The target was a bacterial protein annotated as DNA polymerase subunit beta, possibly a single domain of it. Its site comprised a helix bearing both hydrophobic and charged side chains, together with neighbouring strands and loops.

Target sequence: MDKKIADREEIRRNIQNIQAKLRLLGVKSLALFGSASRNEAVSGSDIDFLVDFERPYTFDRYMDVKLLLEDLLLCDVDLVTPDAVRPELKDNVNKDLYRVA

The binder was an antibody Fv, starting from: VH: QVQLQESGPGLVKPSETLSLTCTVSGGSSKNDRSSWIRQPPGKGLEWIGYIFHLGFIAYNPSLKSRVTISVDTAKNQFSLNLNSVTAADTAVYYCARTRFTFGRNRPSYEYKTVWGQGTPVTVSS VL: DIVMTQSPLSLPVTPGEPASMSCRSSQSLSRSYGYYFLDWYLQKPGQSPQLLIYLVSNRASGVSDRFSGSGSGTNFTLKISRVEAEDVGVYYCMQMTYGAMTFGPGTKVDIK

Predicted structure:
Amino acid sequence: MDKKIADREEIRRNIQNIQAKLRLLGVKSLALFGSASRNEAVSGSDIDFLVDFERPYTFDRYMDVKLLLEDLLLCDVDLVTPDAVRPELKDNVNKDLYRVA
Amino acid sequence: QVQLQESGPGLVKPSETLSLTCTVSGGSSKNDRSSWIRQPPGKGLEWIGYIFHLGFIAYNPSLKSRVTISVDTAKNQFSLNLNSVTAADTAVYYCARTRFTFGRNRPSYEYKTVWGQGTPVTVSS
Amino acid sequence: DIVMTQSPLSLPVTPGEPASMSCRSSQSLSRSYGYYFLDWYLQKPGQSPQLLIYLVSNRASGVSDRFSGSGSGTNFTLKISRVEAEDVGVYYCMQMTYGAMTFGPGTKVDIK
């Protein structure tokens, strides 16, 4: 079967090691949501993060953080800003938040 | 096959708003960047703006005060509004979509961009 | 702001022979994650632009292996190993490393 996904505590510890780099890339906060935040992620799925950036929000910062996290975790990452969460999904996202930075 | 089709009026009066819609066939993705580009007669390509996720919008600074780009994901469409047009806004208007994809085995990274046919817009009284 | 320039602006070619054109940026296009977002487009007469090369050197799907791209920093090159008549058109380089899309002025390729 496919490779194992680290549990959320393992993800948090790995991300703590790069907190300074995330801040240099403009990250104000970073949280898991979805299946990874519930320790239910399966091989092949994206790991979902909710990210808040310092202004200005730019494509360049988004791509820098996405690639950094994918290098760190060796998984595809779905990186979402609060403004991009559809209103009907906000409650589900907020239920699952597990802050990692 | 992904195809993009611009739609909207071909003639707009000065001082009015130019409104165009781009319809994307072949599916959509959260990794799509939706762009508008124009080409005045006999000239090169001029970027107008793009939207990637609702929080990552960028506009050409020369047009920023007059332009809005929006997305309707349910209809697989994105739109351009350009306010207060003048004859200088006469051009062929193109929509384009860049899909960013990442491989499962790092460090691969790739993307593809597809353009619409273009729609000519004339600004004239 | 990034300024993109291209040379030559007009490139007469003979079918069967190689062709080369260059693109320069006013500042380095490198990113900390190691990618250059530098693309090449071809606009054939009467058509919309089409992507030929992305990330400096990767051919887009369906693009002939006669086309190749190279470069780094501020200097980028597009080569056609053997020109065909259907390669006529305007070739644009474009950068998207700095939150915008900036096109060069184009190199117009015509048959001699």

Binder residues carry the prefix H: (heavy chain) or L: (light chain), while unprefixed residues belong to the target. Numbering runs sequentially along each chain. All structures and outcomes were computed, and none was confirmed by experiment.

## Design 1

The edits were leucine in place of H:Phe52, which lay against Phe59 and Tyr62, and glycine in place of H:Phe102, which touched Met63 and Lys66. The prediction flagged a loss of affinity, so the starting design remained the running best. No reliable pose emerged. Removing two aromatic rings probably cost too much hydrophobic contact.

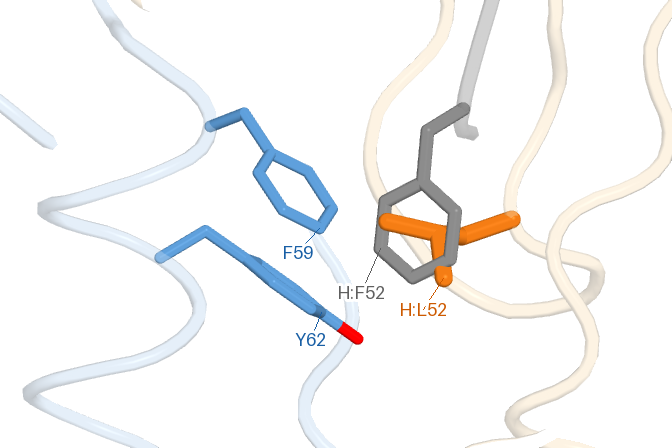
Leucine in place of H:Phe52 near Phe59 and Tyr62, with the old side chain gray, the new one orange and target residues blue. Throughout, dashed lines are the polar contacts of just the one model drawn; the description keeps to bonds found in a majority of the models.

## Design 2

This design had tryptophan in place of H:Phe56, which contacted Phe53, Tyr57, Thr58, Tyr62 and Thr81, and methionine in place of H:Phe100, which touched Phe59. The pair weakened predicted binding. Both new residues met Phe59, but the pose shifted, tryptophan missed Phe53, and H:His53 lost its hydrogen bond to Tyr62. The reshaped side chains may have unsettled the fit.

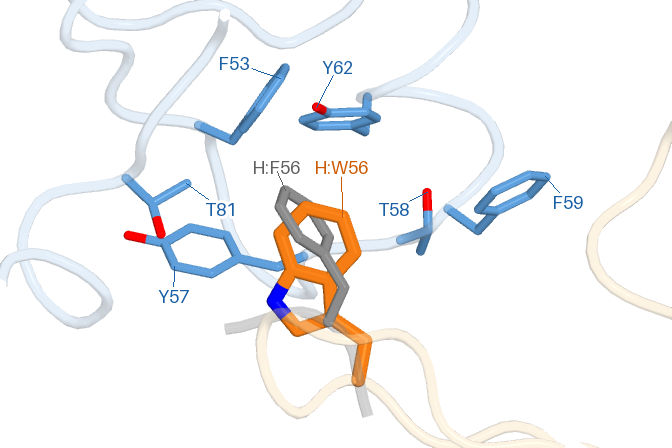
Tryptophan in place of H:Phe56, with Phe53, Tyr57, Thr58, Phe59, Tyr62 and Thr81.

## Design 3

Next came leucine in place of H:Arg33, which only grazed Phe59, and tyrosine in place of H:Phe100, which rested on it. The pair was likely beneficial for predicted binding and became the running best. Both new residues pressed against Phe59, and H:His53 traded its hydrogen bond to Tyr62 for one to the Leu79 backbone. Leucine plausibly suited an aromatic neighbour better than a charged group had, although neither edit was tested alone.

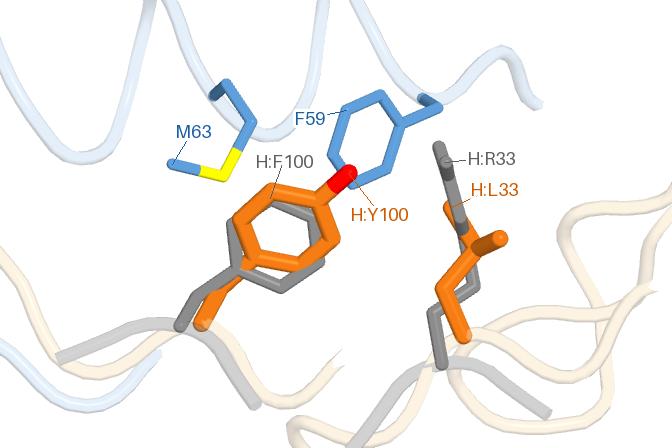
Tyrosine in place of H:Phe100 and leucine in place of H:Arg33, with Phe59 and Met63.

## Design 4

This design put phenylalanine in place of H:Leu33, beside Phe59; arginine in place of H:Phe56, in the patch around Tyr57 and Tyr62; and phenylalanine in place of L:Tyr33, beside Leu68. Calculations indicated that the set strongly disfavored complex formation. The binder found no dependable pose. A charge among aromatic rings, or crowding at Phe59, could have been responsible.

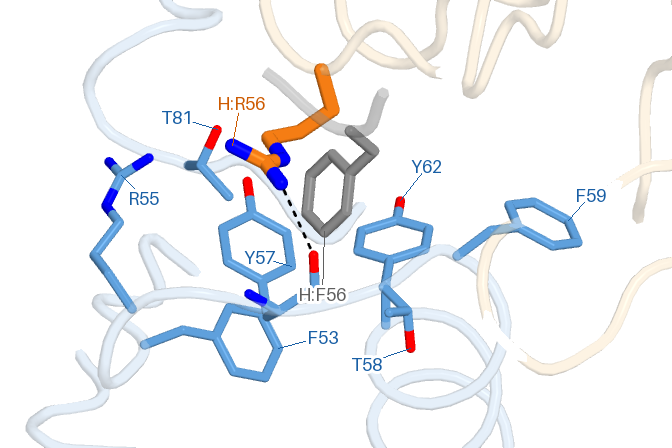
Arginine in place of H:Phe56, with Phe53, Tyr57, Thr58, Phe59, Tyr62 and Thr81.

## Design 5

Phenylalanine in place of H:Leu33, next to Phe59, was now combined with glutamate in place of H:Arg104, which touched Asp71, and methionine in place of L:Gly99, which skimmed Asp60. Against the running best, this variant lost heavily on predicted affinity. In a different pose, phenylalanine kept Phe59, methionine reached Tyr57, Thr58, Phe59 and Tyr62, and glutamate had no stable partner. Added bulk may have displaced the binder, while Asp71 may have repelled the glutamate.

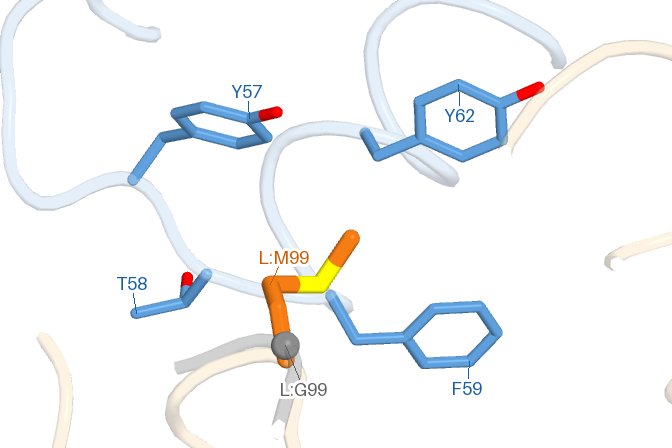
Methionine in place of L:Gly99, with Tyr57, Thr58, Phe59 and Tyr62, and the old binder overlaid on the new pose.

## Design 6

The edits were lysine in place of H:Tyr100, which contacted Phe59, and arginine in place of H:Asn105, which touched Leu74 and hydrogen-bonded to the Glu70 backbone. The model flagged an affinity loss. Lysine still met Phe59, and arginine lay along Leu74, Cys75 and Asp76 without the Glu70 bond. Giving up both a ring and a hydrogen bond probably outweighed the longer reach.

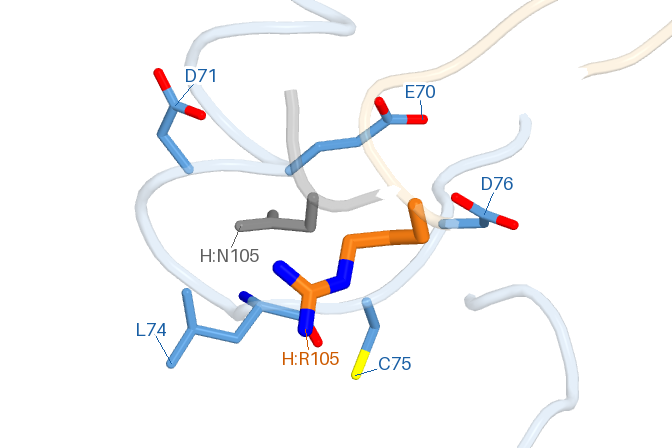
Arginine in place of H:Asn105, with Glu70, Asp71, Leu74, Cys75 and Asp76.

## Design 7

This design had aspartate in place of H:Phe102, which now covered Met63 and Leu67, and phenylalanine in place of L:Tyr98, which scarcely reached Asp60. These edits weakened modelled binding. The new phenylalanine's backbone bonded to Asp60, and aspartate formed a salt bridge with Lys66 but sat close to Glu70 and Asp76. Repulsion and lost hydrophobic contact likely cost more than the bridge returned.

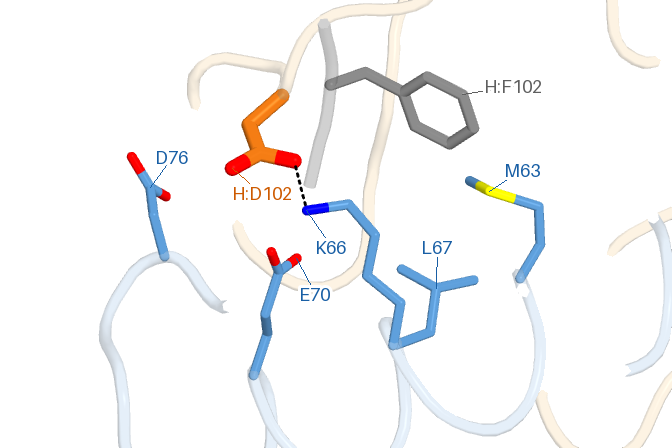
Aspartate in place of H:Phe102, with Met63, Lys66, Leu67, Glu70 and Asp76.

## Design 8

Serine in place of H:Phe52, the ring against Phe59 and Tyr62, came with histidine in place of H:Asn105, the partner of Glu70 and Leu74. Relative to the running best, the pair was predicted to be highly detrimental. Histidine kept Leu74 and hydrogen-bonded to Asp71, but serine made no lasting contact, and H:His53 lost its bond to Leu79. Serine was probably too small and polar for the space between the target's rings.

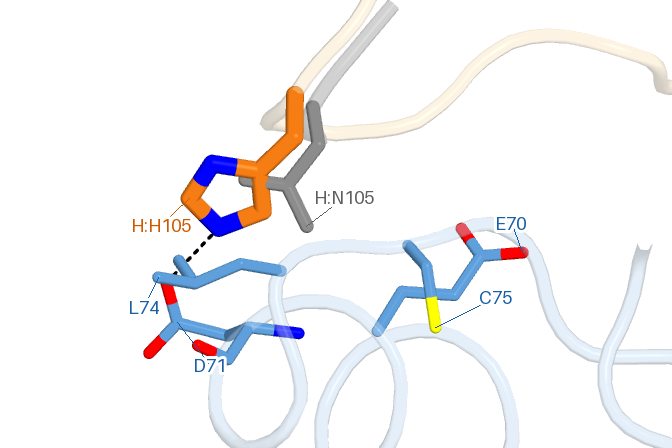
Histidine in place of H:Asn105, with Glu70, Asp71, Leu74 and Cys75.

## Design 9

The edits were aspartate in place of H:Leu33, against Phe59, and valine in place of H:Phe102, against Met63 and Leu67. Calculations indicated that they greatly disfavored the complex. No trustworthy pose was obtained. Burying a carboxylate beside Phe59 would be costly, and valine may have been too short to reach the helix.

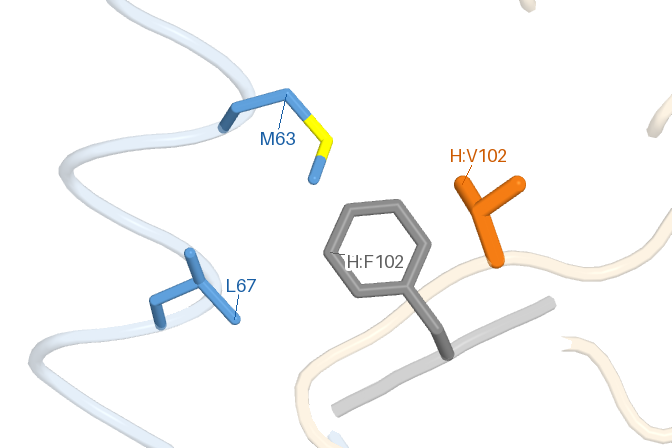
Valine in place of H:Phe102, with Met63 and Leu67.

## Design 10

This design put arginine in place of H:Thr101, which had no stable contact; leucine in place of L:Tyr33, which touched Leu68; and arginine in place of L:Tyr98, at the fringe of Asp60. The variant won on predicted affinity and became the running best. The pose shifted: H:Arg101 formed a salt bridge with Asp46, L:Leu33 settled against Asp64, Leu67 and Leu68, and the L:Arg98 backbone bonded to Asp60. Charge complementarity and a closer fit to the helix may both have contributed.

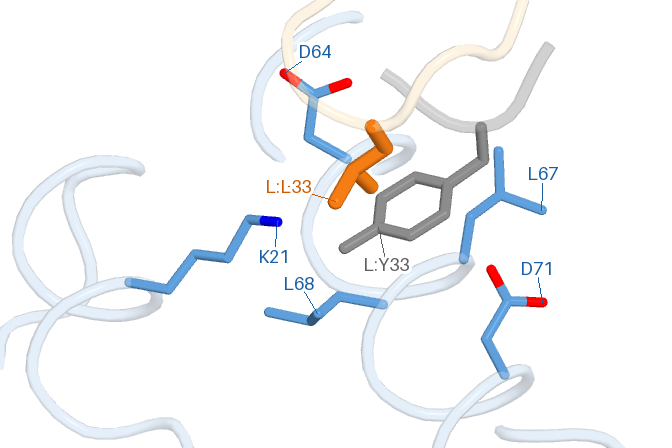
Leucine in place of L:Tyr33, with Lys21, Asp64, Leu67, Leu68 and Asp71.

## Design 11

Next came leucine in place of H:Phe56, then touching Tyr57, Thr58 and Tyr62, and phenylalanine in place of H:Tyr100, touching Phe59 and Met63. The prediction flagged a large affinity loss. Phenylalanine preserved both contacts, whereas leucine exchanged Tyr62 for Phe59. H:Asn31 and H:Leu54 also let go of Tyr62. Poorer coverage of that ring was a plausible cause, though the missing hydroxyl might have mattered too.

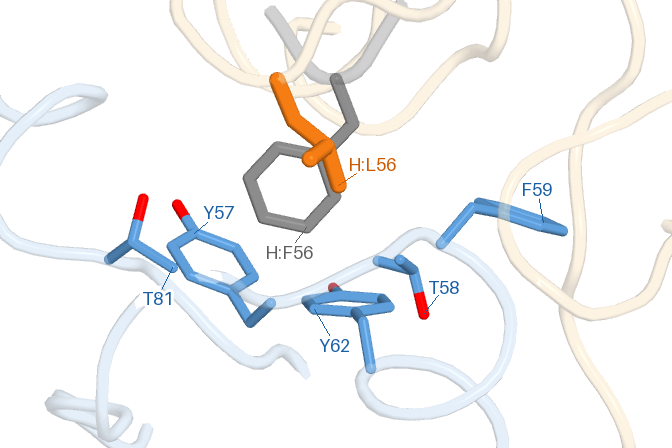
Leucine in place of H:Phe56, with Tyr57, Thr58, Phe59, Tyr62 and Thr81.

## Design 12

One edit was histidine in place of H:Asn105, which by now touched Gly44, Cys75 and Asp76 and hydrogen-bonded to Ser45 and Asp76. The other was histidine in place of L:Tyr35, which touched Leu67 and bonded to Asp71. Together they weakened computed binding. H:His105 kept only its backbone bond to Asp76, L:His35 kept only Leu67, and the salt bridge from H:Arg104 to Glu70 disappeared. Histidine seemed to have the wrong geometry for this polar network.

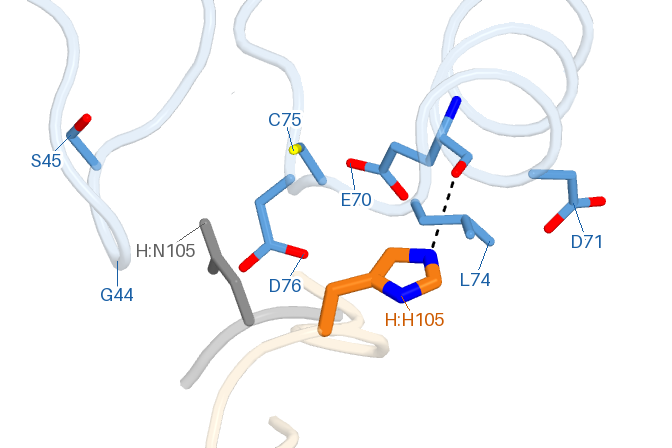
Histidine in place of H:Asn105, with Gly44, Ser45, Glu70, Asp71, Leu74, Cys75 and Asp76.

## Design 13

This design had tyrosine in place of H:Phe52, against Phe59 and Tyr62, and leucine in place of L:Phe37, against Met63 and Leu67. The pair was expected to be severely detrimental to binding. Tyrosine retained both partners, but leucine touched only Asp60, and H:Asn31 and H:Leu54 lost Tyr62. Uncovering the helix's hydrophobic face may have hurt, as may accommodating the extra hydroxyl.

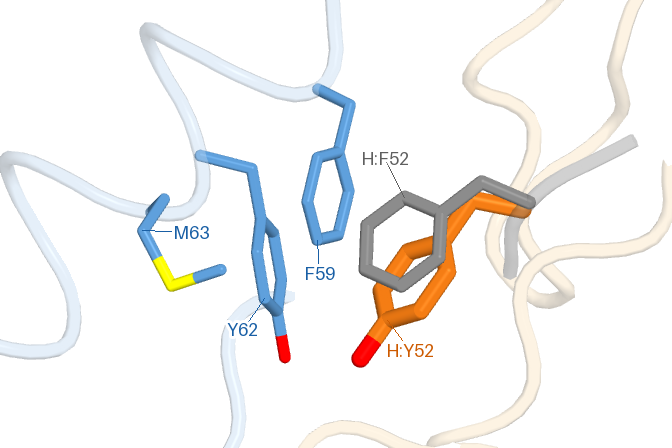
Tyrosine in place of H:Phe52, with Phe59, Tyr62 and Met63.

## Design 14

Threonine in place of H:Phe52, the neighbour of Phe59 and Tyr62, accompanied leucine in place of L:Phe37, the neighbour of Met63 and Leu67. Calculations indicated that this sharply disfavored complex formation. The pose could not be assigned with confidence. Since tyrosine had kept a pose alongside the same leucine, a ring at H:52 appeared to help seat the binder.

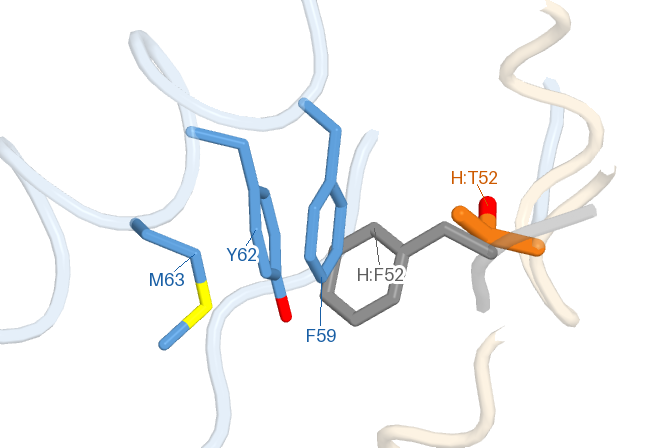
Threonine in place of H:Phe52, with Phe59, Tyr62 and Met63.

## Design 15

The edits were tyrosine in place of H:Lys30, which formed a salt bridge with Asp78, and leucine in place of L:Ser32, which brushed Lys21 and Leu25. This variant won on modelled affinity and became the running best. Tyrosine lay against Val80 and Ala84, and leucine against Leu25. H:Asn31 gained a hydrogen bond to Lys66, and H:His53 one to the Thr81 backbone. These additions, including hydrophobic contact at both edges of the site, apparently outweighed the lost bridge.

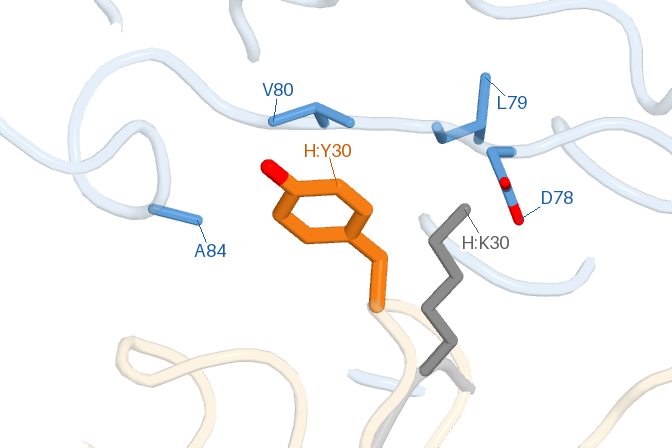
Tyrosine in place of H:Lys30, with Asp78, Leu79, Val80 and Ala84.

## Design 16

This design put arginine in place of H:Asn31, which hydrogen-bonded to Lys66 and Asp78; tryptophan in place of H:Phe56, which touched Phe53, Tyr57, Thr58, Tyr62 and Thr81; and tyrosine in place of L:Arg98, whose backbone bonded to Asp60. The prediction flagged little change in affinity, and the running best stood. Arginine formed a salt bridge with Asp78, tryptophan kept the same neighbours, and tyrosine hardly met Asp60. Gains and losses may have cancelled.

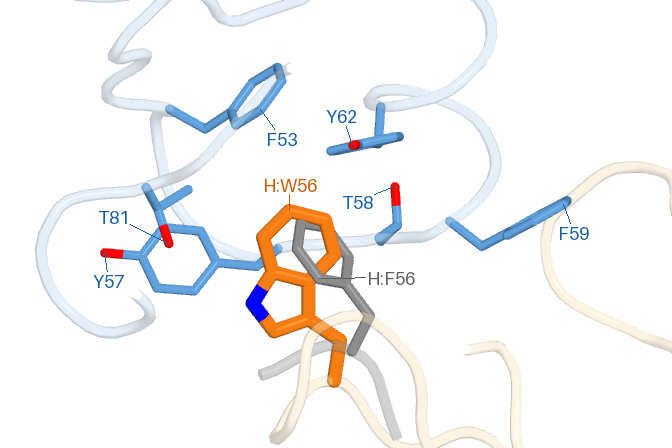
Tryptophan in place of H:Phe56, with Phe53, Tyr57, Thr58, Phe59, Tyr62 and Thr81.

## What the predictions favored

Design 15 was the best overall, with a confidently modelled interface and far better predicted binding than the start. It carried H:Tyr30, H:Leu33, H:Tyr100, H:Arg101, L:Leu32, L:Leu33 and L:Arg98.

Final sequence: VH: QVQLQESGPGLVKPSETLSLTCTVSGGSSYNDLSSWIRQPPGKGLEWIGYIFHLGFIAYNPSLKSRVTISVDTAKNQFSLNLNSVTAADTAVYYCARTRYRFGRNRPSYEYKTVWGQGTPVTVSS VL: DIVMTQSPLSLPVTPGEPASMSCRSSQSLSRLLGYYFLDWYLQKPGQSPQLLIYLVSNRASGVSDRFSGSGSGTNFTLKISRVEAEDVGVYYCMQMTRGAMTFGPGTKVDIK

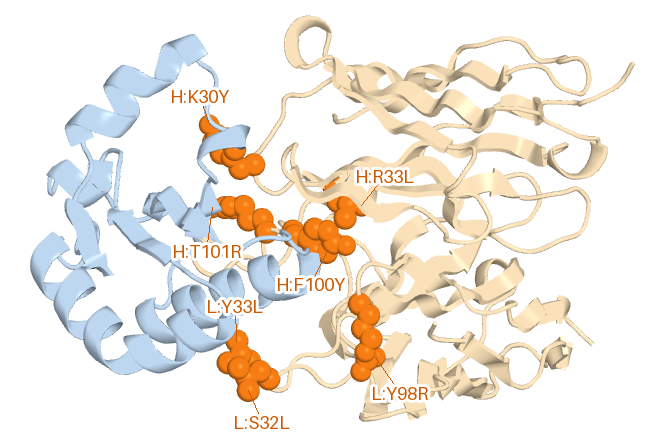
The whole final complex, with the target pale blue, the binder pale orange and side chains that differ from the start as orange spheres.

Because edits always came in groups, preferences at single positions remained inferences. The predictions favored covering the target's hydrophobic core of Phe59, Tyr62, Met63 and Leu67 with phenylalanines at H:52, H:56, H:102 and L:37, supported by H:Tyr100 and H:Leu33. At the edges, they favored H:Tyr30 against Val80 and Ala84, and leucines at L:32 and L:33 against Leu25 and Leu68.

The acidic rim suited positive charges and hydrogen-bond donors. H:Arg101 paired with Asp46 and Asp76, H:Arg104 with Glu70 and Asp71, and L:Arg31 with Asp60 and Asp64, while H:Asn105, L:Tyr35 and H:His53 supplied hydrogen bonds.

The changes to avoid, by these predictions, were shrinking the core rings, placing charges against the target's aromatic residues, adding carboxylates near its acidic rim, enlarging H:Leu33, and replacing H:Asn105 with a bulkier side chain.